# Side-chain changes in an antibody Fv against a YcfA family protein

The target is a YcfA family protein: MKKISPTDWKTQVRIFEKAGCTFIRQSGDHLIFHHPSAKRAVVIPRYDEVPVTIILNNMKTIGMTREDYLRQIHE

The starting Fv, with heavy (HC) and light (LC) chains each numbered sequentially: VH: QVQLQESGPGLVKPSQTLSLTCSFSGFSLPTNYYGLGWIRQPSGKGLEWLAHIHWDDSKNYNPSLKSRLTISKDTSKNQVSLKITSVTAADTAVYFCAHSYHPNQPYRYWGQGTLVTVSS VL: DIQMTQSTSSLSASVGDRVTITCRASQSIGINLNWYQQKPGKAVKLLIYYAAIDFSGVPSRFSGSGSGTDYTLTISSLQQEDFATYFCQQDLSSSTTFGQGTKLEIK

A model of the two together, with the target as the first chain:
């Protein structure tokens, strides 16, 4: 069973854009995205290693399942 | 595959109106993914952005040219058009259409361009 | 308007060289910086967007870096097919602007 692991910020941007997020602005070292299904922003820090806790929180924000996320990362 | 194709008159006389059409295919047109812009390049020179139209009919124009530009769309034909009024020799250029989700986003796919010459 | 400056209009290099092309914005633009490649007689291609993300199908030898006002496009090992003109572009404002271009020539 594959696990969700840290990735760089560029991988997170690609995944969440494919999931329907739109880039809005940068605030400091944080990238702010909008998703039409979400009541709050998706935030991706410009880290070389984005922690899994941030990834999981952003998945929850847009309703992305673990299966959907793992499919996207292996594409 | 995403395809964009410009079509234009080739030759236009000074003071006339230049009309360009961009036909597109090969990408899904969900309501938040439809946008096209026009960029031109005079011979041996750089790229100059002209205008962008979004699927919701929001329009953005290069402010230095805004009084002469009109961008419009026909979604039933998958076409976007640009008109430039009162043309001069300075409007001679290759004209490109290109896809961008929004004017604040990258231009991801470009047409091959169409040359328009303004000459008597 | 946000002005984009590519101070080098032409650059000569040999196949295999590491090449850097620079771009400066007149104000801070964050990650709102894109790089394009144009070959004679061909459509313009997006190479790098959000300052550092390579677009689909772009060879790994192309990379972008920078933030604030100073940005670079790097080609780690120049190939014959990389002979082209390269443009930077800001998209922070809805009135987007391009740099003047840097023509990369084979020495």
């Amino acid at each position: 069973m594959k696990k969700i692991s840290p990735t760089d910020w560029k991988t997170q941007v690609r995944i969440f854009e494919k999931a329907g997020c739109t880039f809005i602005r940068q605030s400091g070292d944080h990238l702010i995205f909008h998703h039409p299904s979400a009541k709050r922003a998706v935030v991706i820090p410009r880290y070389d290693e984005v922690p899994v806790t941030i990834i999981l929180n952003n998945m929850k924000t847009i309703g992305m399942t673990r299966e959907d996320y793992l499919r996207q990362i292996h594409e | 595959q995403v395809q964009l194709q410009e079509s234009g008159p080739g030759l236009v006389k000074p003071s006339q109106t230049l009309s360009l059409t961009c036909s597109f295919s090969g990408f899904s047109l969900p309501t938040n993914y439809y946008g096209l812009g026009w960029i031109r390049q005079p011979s041996g020179k750089g790229l100059e952005w002209l205008a962008h139209i979004h699927w919701d009919d929001s329009k953005n124009y290069n402010p230095s040219l805004k009084s002469r530009l009109t961008i419009s769309k026909d979604t039933s034909k998958n076409q976007v058009s640009l008109k430039i009024t009162s043309v001069t020799a300075a409007d001679t250029a290759v004209y490109f259409c290109a896809h961008s989700y929004h004017p604040n986003q990258p231009y991801r796919y470009w047409g091959q361009g169409t040359l328009v010459t303004v000459s008597s | 308007d946000i002005q984009m400056t590519q101070s080098t209009s032409s650059l000569s290099a040999s196949v295999g060289d590491r090449v850097t092309i620079t771009c400066r914005a007149s104000q801070s633009i964050g990650i709102n910086l894109n790089w394009y490649q144009q070959k004679p007689g061909k459509a313009v291609k997006l190479l790098i967007y959000y300052a550092a993300i390579d677009f689909s199908g772009v060879p790994s030898r192309f990379s972008g870096s920078g933030s604030g006002t100073d940005y670079t496009l790097t080609i780690s090992s120049l190939q014959q097919e990389d002979f082209a003109t390269y443009f930077c572009q800001q998209d922070l404002s809805s009135s987007t602007t391009f740099g003047q271009g840097t023509k990369l020539e084979i020495k």

All structures and binding effects described here are computed rather than measured.

## Mutant 1

HC Gln105Asn with LC Ala52Glu is estimated to boost binding over the starting design. HC Gln105 only grazes target Phe23, whereas the shorter asparagine hydrogen-bonds to its backbone. LC Glu52 keeps alanine's contact with target Trp9 and adds a salt bridge to Arg46. Nearby, HC Tyr101 settles against target Thr22, and LC Ile31 against target Gln26. Either new polar interaction could account for the gain, and both changes enter the current lead.

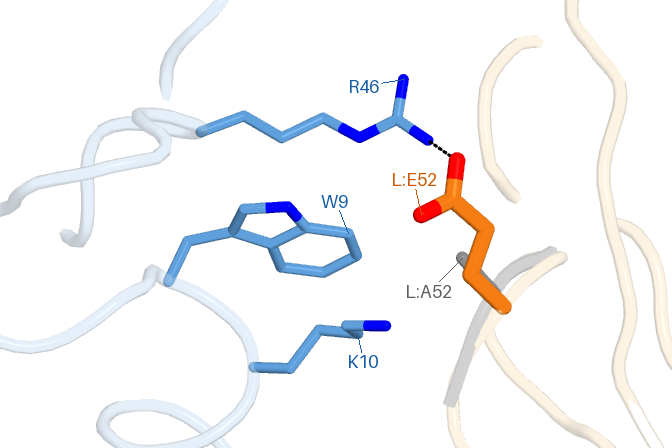
LC Ala52Glu, with the old side chain gray, the new one orange, and target Trp9, Lys10 and Arg46 blue. Here and below, any dashes link polar atoms that lie close in one sampled model; the discussion ignores those that don't recur across predictions.

## Mutant 2

HC Tyr33Asn with LC Tyr50His is predicted to make the Fv a weaker binder than the current lead. LC His50 retains tyrosine's hydrogen bond to target Glu17 and its contact with Phe23, but loses the packing against Val13 and Glu17. HC Asn33 skims target Gly20, Thr22 and Pro36, where tyrosine had no stable contact. The smaller ring at LC 50 seems the likelier cause, although it is not tested alone.

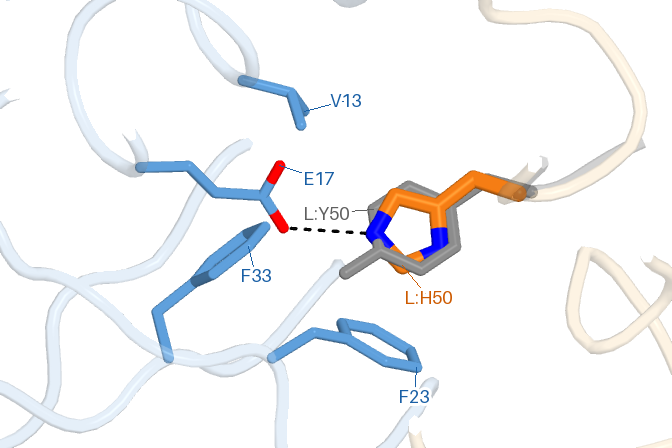
LC Tyr50His beside target Val13, Glu17, Phe23 and Phe33.

## Mutant 3

With HC His102Gln, the modelled interaction suffers badly. Histidine brushes target Thr22, Phe23 and Ile24, while glutamine hydrogen-bonds to Thr22, and LC Tyr50 picks up target Phe33. These apparent gains do not explain the loss, and the current lead stands.

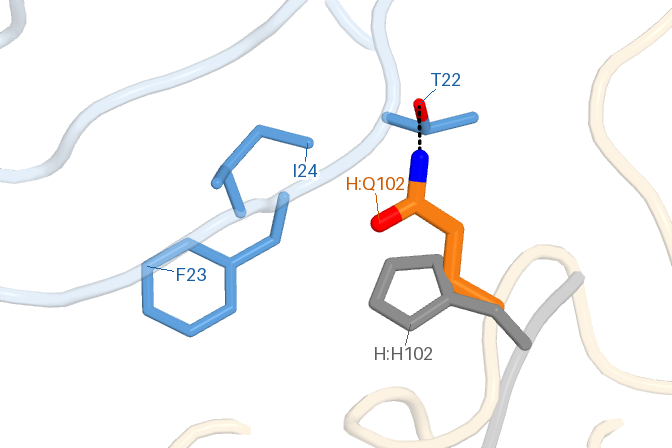
HC His102Gln beside target Thr22, Phe23 and Ile24.

## Mutant 4

With LC Ile31Val, Ile53Val and Asp91Ser, predicted binding goes up sharply. LC Val31 gives up target Phe23 but keeps the backbone hydrogen bond to Gln26 and the packing against Gln26, Leu31 and Arg46. LC Val53 gives up target Val13 while staying against Trp9, Lys10 and Arg14. Neither residue at LC 91 makes lasting contact.

Meanwhile, LC Tyr49 gains packing against target Glu17, and LC Tyr50 against target Phe33. Trimming the isoleucines may let these rings seat better, though removing a charge at LC 91 could also matter. All three changes are carried forward.

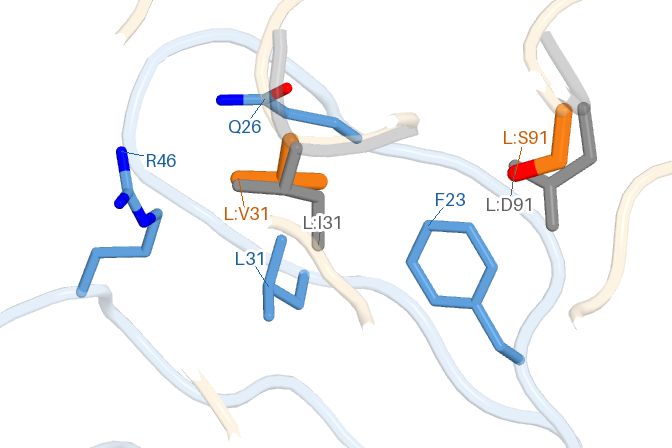
LC Ile31Val and Asp91Ser, with target Phe23, Gln26, Leu31 and Arg46.

## Mutant 5

For HC Arg108Lys with LC Val53Gln, expected affinity declines steeply from the current lead. The mutant cannot be placed reliably on the target, so only the old contacts offer clues. Lysine keeps the charge of HC Arg108 but may miss the geometry of its salt bridge to target Glu17. Glutamine puts a longer, polar group where LC Val53 rests against target Trp9, Lys10 and Arg14. Neither change is kept.

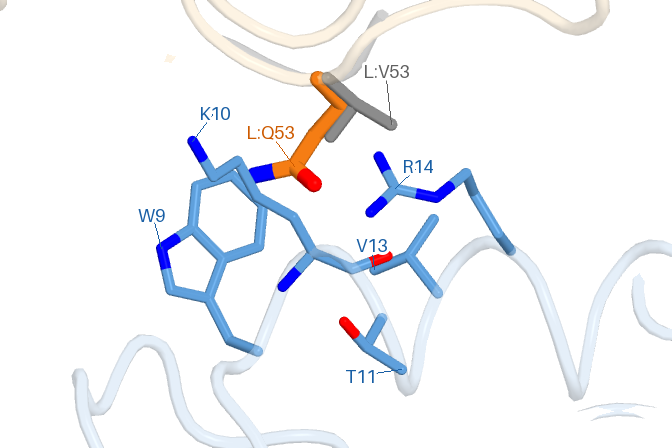
LC Val53Gln laid onto the earlier design's pose, with target Trp9, Lys10, Thr11, Val13 and Arg14.

## Mutant 6

Introduced into the current lead, HC His102Ser, LC Asp54Leu and LC Ser91Gly produce a large computed loss in binding. LC Asp54 forms a salt bridge with target Arg14, which the uncharged leucine merely brushes. HC Ser102 loses histidine's faint contact with target Thr22 and Phe23, LC 91 still has no steady partner, and the Fv shifts on the target. The broken salt bridge is a plausible cause, but the three effects cannot be separated.

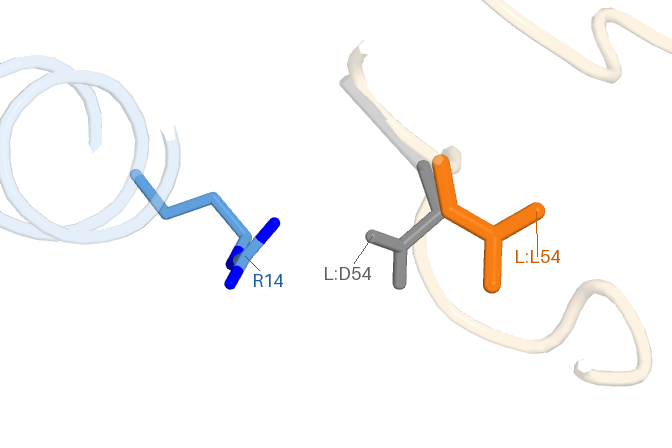
LC Asp54Leu beside target Arg14.

## Mutant 7

HC His102Thr is estimated to strengthen binding, and it joins the current lead. Histidine lightly touches target Thr22 and Phe23, and threonine only Phe23, so the contacts leave the gain unexplained. Perhaps a compact, β-branched residue supports the CDR-H3 loop better than histidine, glutamine or serine does.

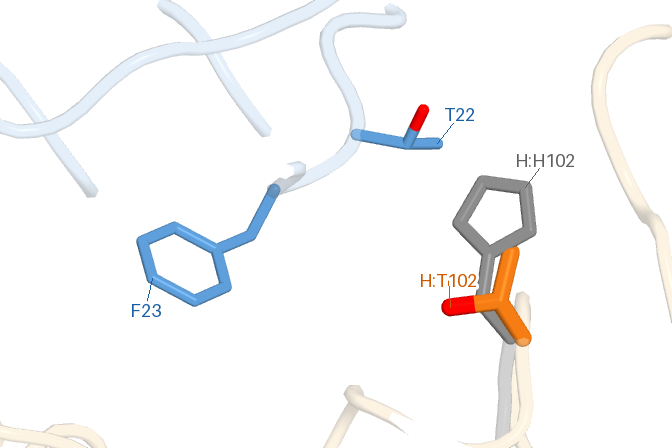
HC His102Thr beside target Thr22 and Phe23.

## Mutant 8

HC Asn105Thr with LC Val31His is predicted to leave the Fv far less able to bind than the current lead. No dependable bound arrangement emerges. The changes remove the amide that hydrogen-bonds to the backbone of target Phe23 and put a bulky, polar ring where valine fits against target Gln26, Leu31 and Arg46. Either could be costly.

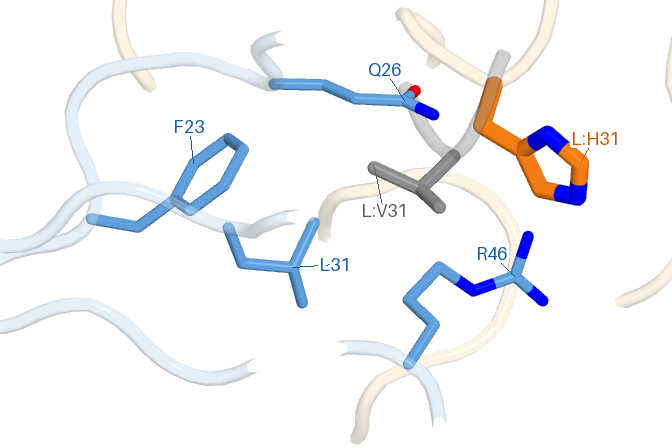
LC Val31His beside target Phe23, Gln26, Leu31 and Arg46.

## Mutant 9

With HC Asn105Thr alone, the modelled interaction suffers. Threonine only skims target Thr22 and Phe23, and the hydrogen bond to the Phe23 backbone disappears, probably because the hydroxyl cannot reach where the amide did. The loss is smaller than in mutant 8, suggesting that LC His31 does additional harm there.

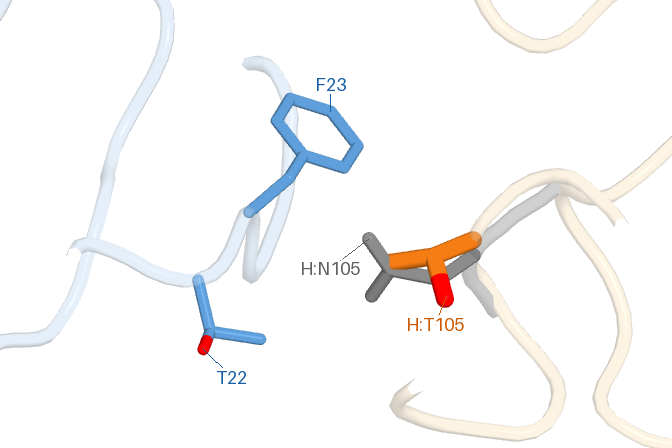
HC Asn105Thr beside target Thr22 and Phe23.

## Mutant 10

With LC Asp54Glu, predicted binding stays about where it is. Glutamate preserves the salt bridge to target Arg14, adding another to Lys10 and a backbone hydrogen bond to Arg14. LC Glu52 also gains a backbone hydrogen bond to target Lys10. The cost of ordering and desolvating these flexible groups may cancel the benefit. The current lead keeps aspartate.

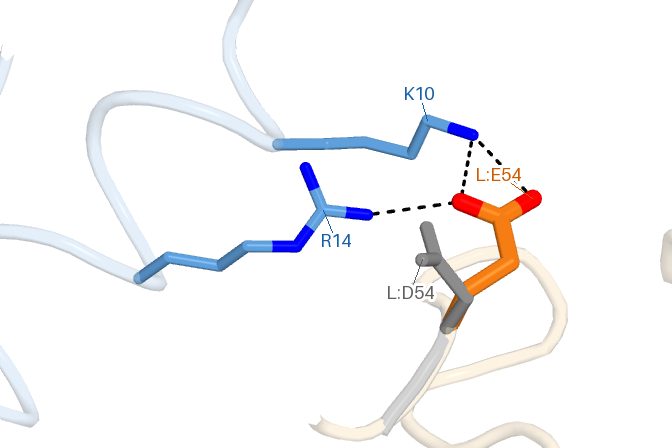
LC Asp54Glu beside target Lys10 and Arg14.

## Mutant 11

For LC Val31Gln with LC Glu52Thr, expected affinity falls far below that of the current lead. The mutant's placement is too uncertain to assign contacts. Both original residues meet target Arg46, valine through packing and glutamate through a salt bridge. Threonine cannot supply that charge, and glutamine may fit poorly in valine's place beside target Leu31.

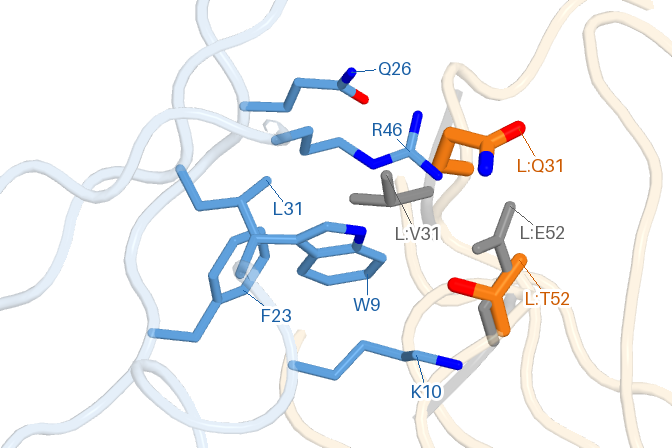
LC Val31Gln and Glu52Thr laid onto the earlier design's pose, with target Trp9, Lys10, Phe23, Gln26, Leu31 and Arg46.

## Mutant 12

Introduced into the current lead, LC Tyr49Phe and Glu52Ile produce a large predicted loss in binding, with no trustworthy model of the complex. Phenylalanine lacks the hydroxyl through which LC Tyr49, a framework residue, hydrogen-bonds to target Glu17. Isoleucine might still lie against target Trp9 but cannot pair with Arg46. Each change deprives a charged target residue of a partner, which may explain the result.

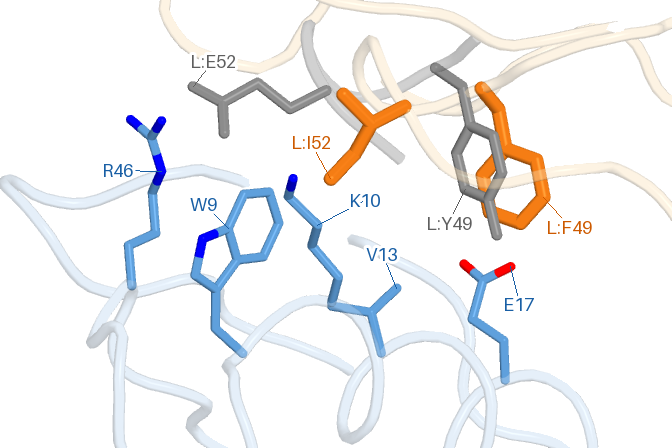
LC Glu52Ile and Tyr49Phe beside target Trp9, Lys10, Val13, Glu17 and Arg46.

## Mutant 13

HC Tyr34Phe with HC Tyr101Asn is estimated to leave binding essentially unchanged. Neither ring at HC 34 steadily engages the target. HC Asn101 lies against target Thr22 as tyrosine did, and HC Tyr33 now joins it. This contact apparently does not require a ring at HC 101, but neither change is carried forward.

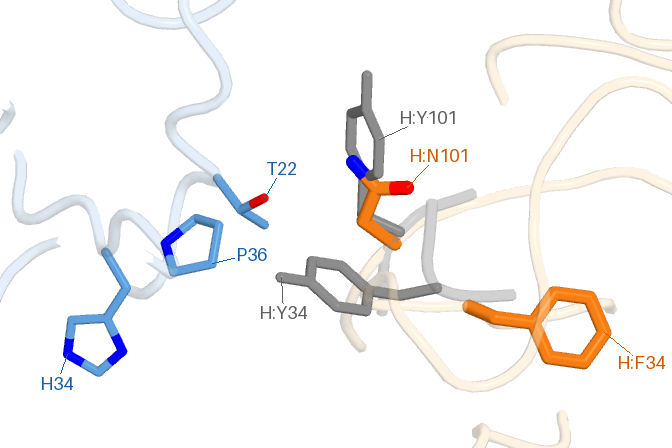
HC Tyr101Asn and Tyr34Phe, with target Thr22, His34 and Pro36.

## Mutant 14

HC Asn104Phe, HC Arg108Gln and LC Tyr50Met are predicted to make a far weaker binder than the current lead, and its orientation on the target is unresolved. Target Glu17 stands to lose both its salt bridge from HC Arg108 and its hydrogen bond from LC Tyr50. Methionine may also poorly replace a ring spanning target Val13, Glu17, Phe23 and Phe33. HC Asn104 only grazes target Phe23, and the effect of added bulk there is unknown.

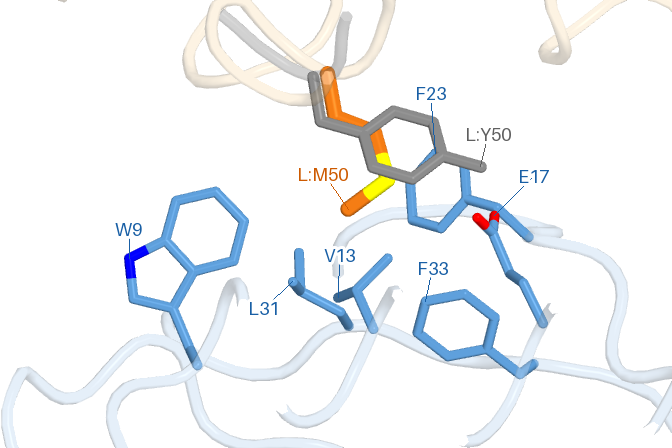
LC Tyr50Met beside target Trp9, Val13, Glu17, Phe23, Leu31 and Phe33.

## Mutant 15

With HC Asn105Leu and LC Gly30Thr, the modelled interaction suffers severely, and the new contacts cannot be read with confidence. Leucine resembles asparagine in size, but its side chain cannot hydrogen-bond to the backbone of target Phe23. LC Gly30 scarcely meets target Gln26, though threonine could crowd that spot or strain CDR-L1.

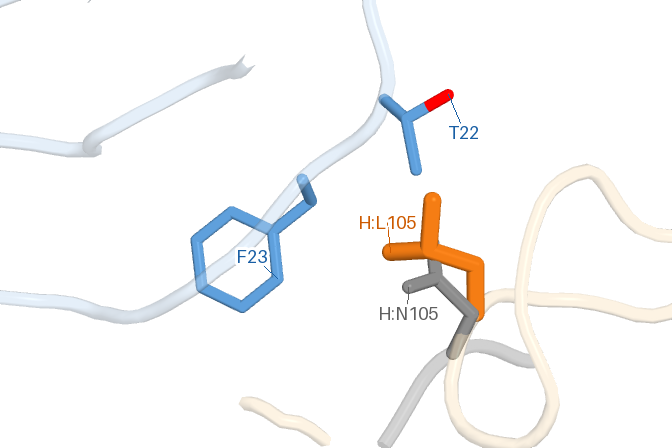
HC Asn105Leu beside target Thr22 and Phe23.

## The final design and what the target wants

The best design is mutant 7, predicted to bind far better than the start: VH: QVQLQESGPGLVKPSQTLSLTCSFSGFSLPTNYYGLGWIRQPSGKGLEWLAHIHWDDSKNYNPSLKSRLTISKDTSKNQVSLKITSVTAADTAVYFCAHSYTPNNPYRYWGQGTLVTVSS VL: DIQMTQSTSSLSASVGDRVTITCRASQSIGVNLNWYQQKPGKAVKLLIYYAEVDFSGVPSRFSGSGSGTDYTLTISSLQQEDFATYFCQQSLSSSTTFGQGTKLEIK

It carries HC His102Thr and Gln105Asn, together with LC Ile31Val, Ala52Glu, Ile53Val and Asp91Ser.

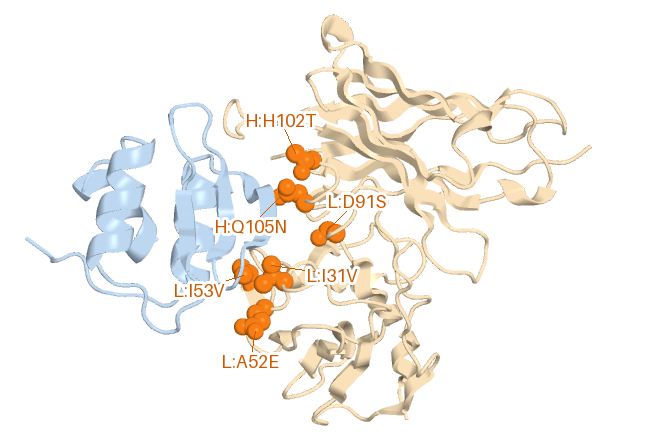
The final complex, with the target pale blue, the binder pale orange, and side chains that differ from the start as orange spheres.

Along the target's helical face, the predictions favor complementary charge: glutamate at LC 52 beside target Trp9 and the loop residue Arg46, either acid at LC 54 for target Arg14, and arginine at HC 108 for target Glu17. They also favor tyrosines at LC 49 and 50, which hydrogen-bond to that same glutamate, with the LC 50 ring covering target Val13, Phe23 and Phe33.

Compact valines suit LC 53, against target Trp9, and LC 31, against target Gln26 and Leu31. Beside the strand carrying target Phe23, the predictions prefer asparagine at HC 105 to reach the backbone and threonine at HC 102, while HC 101 appears more tolerant.

They argue against glutamine at HC 102 and threonine at HC 105. Judging from combined changes only, they also disfavor neutralizing the salt bridges, replacing the partners of target Glu17, and putting larger polar residues at LC 31 or 53.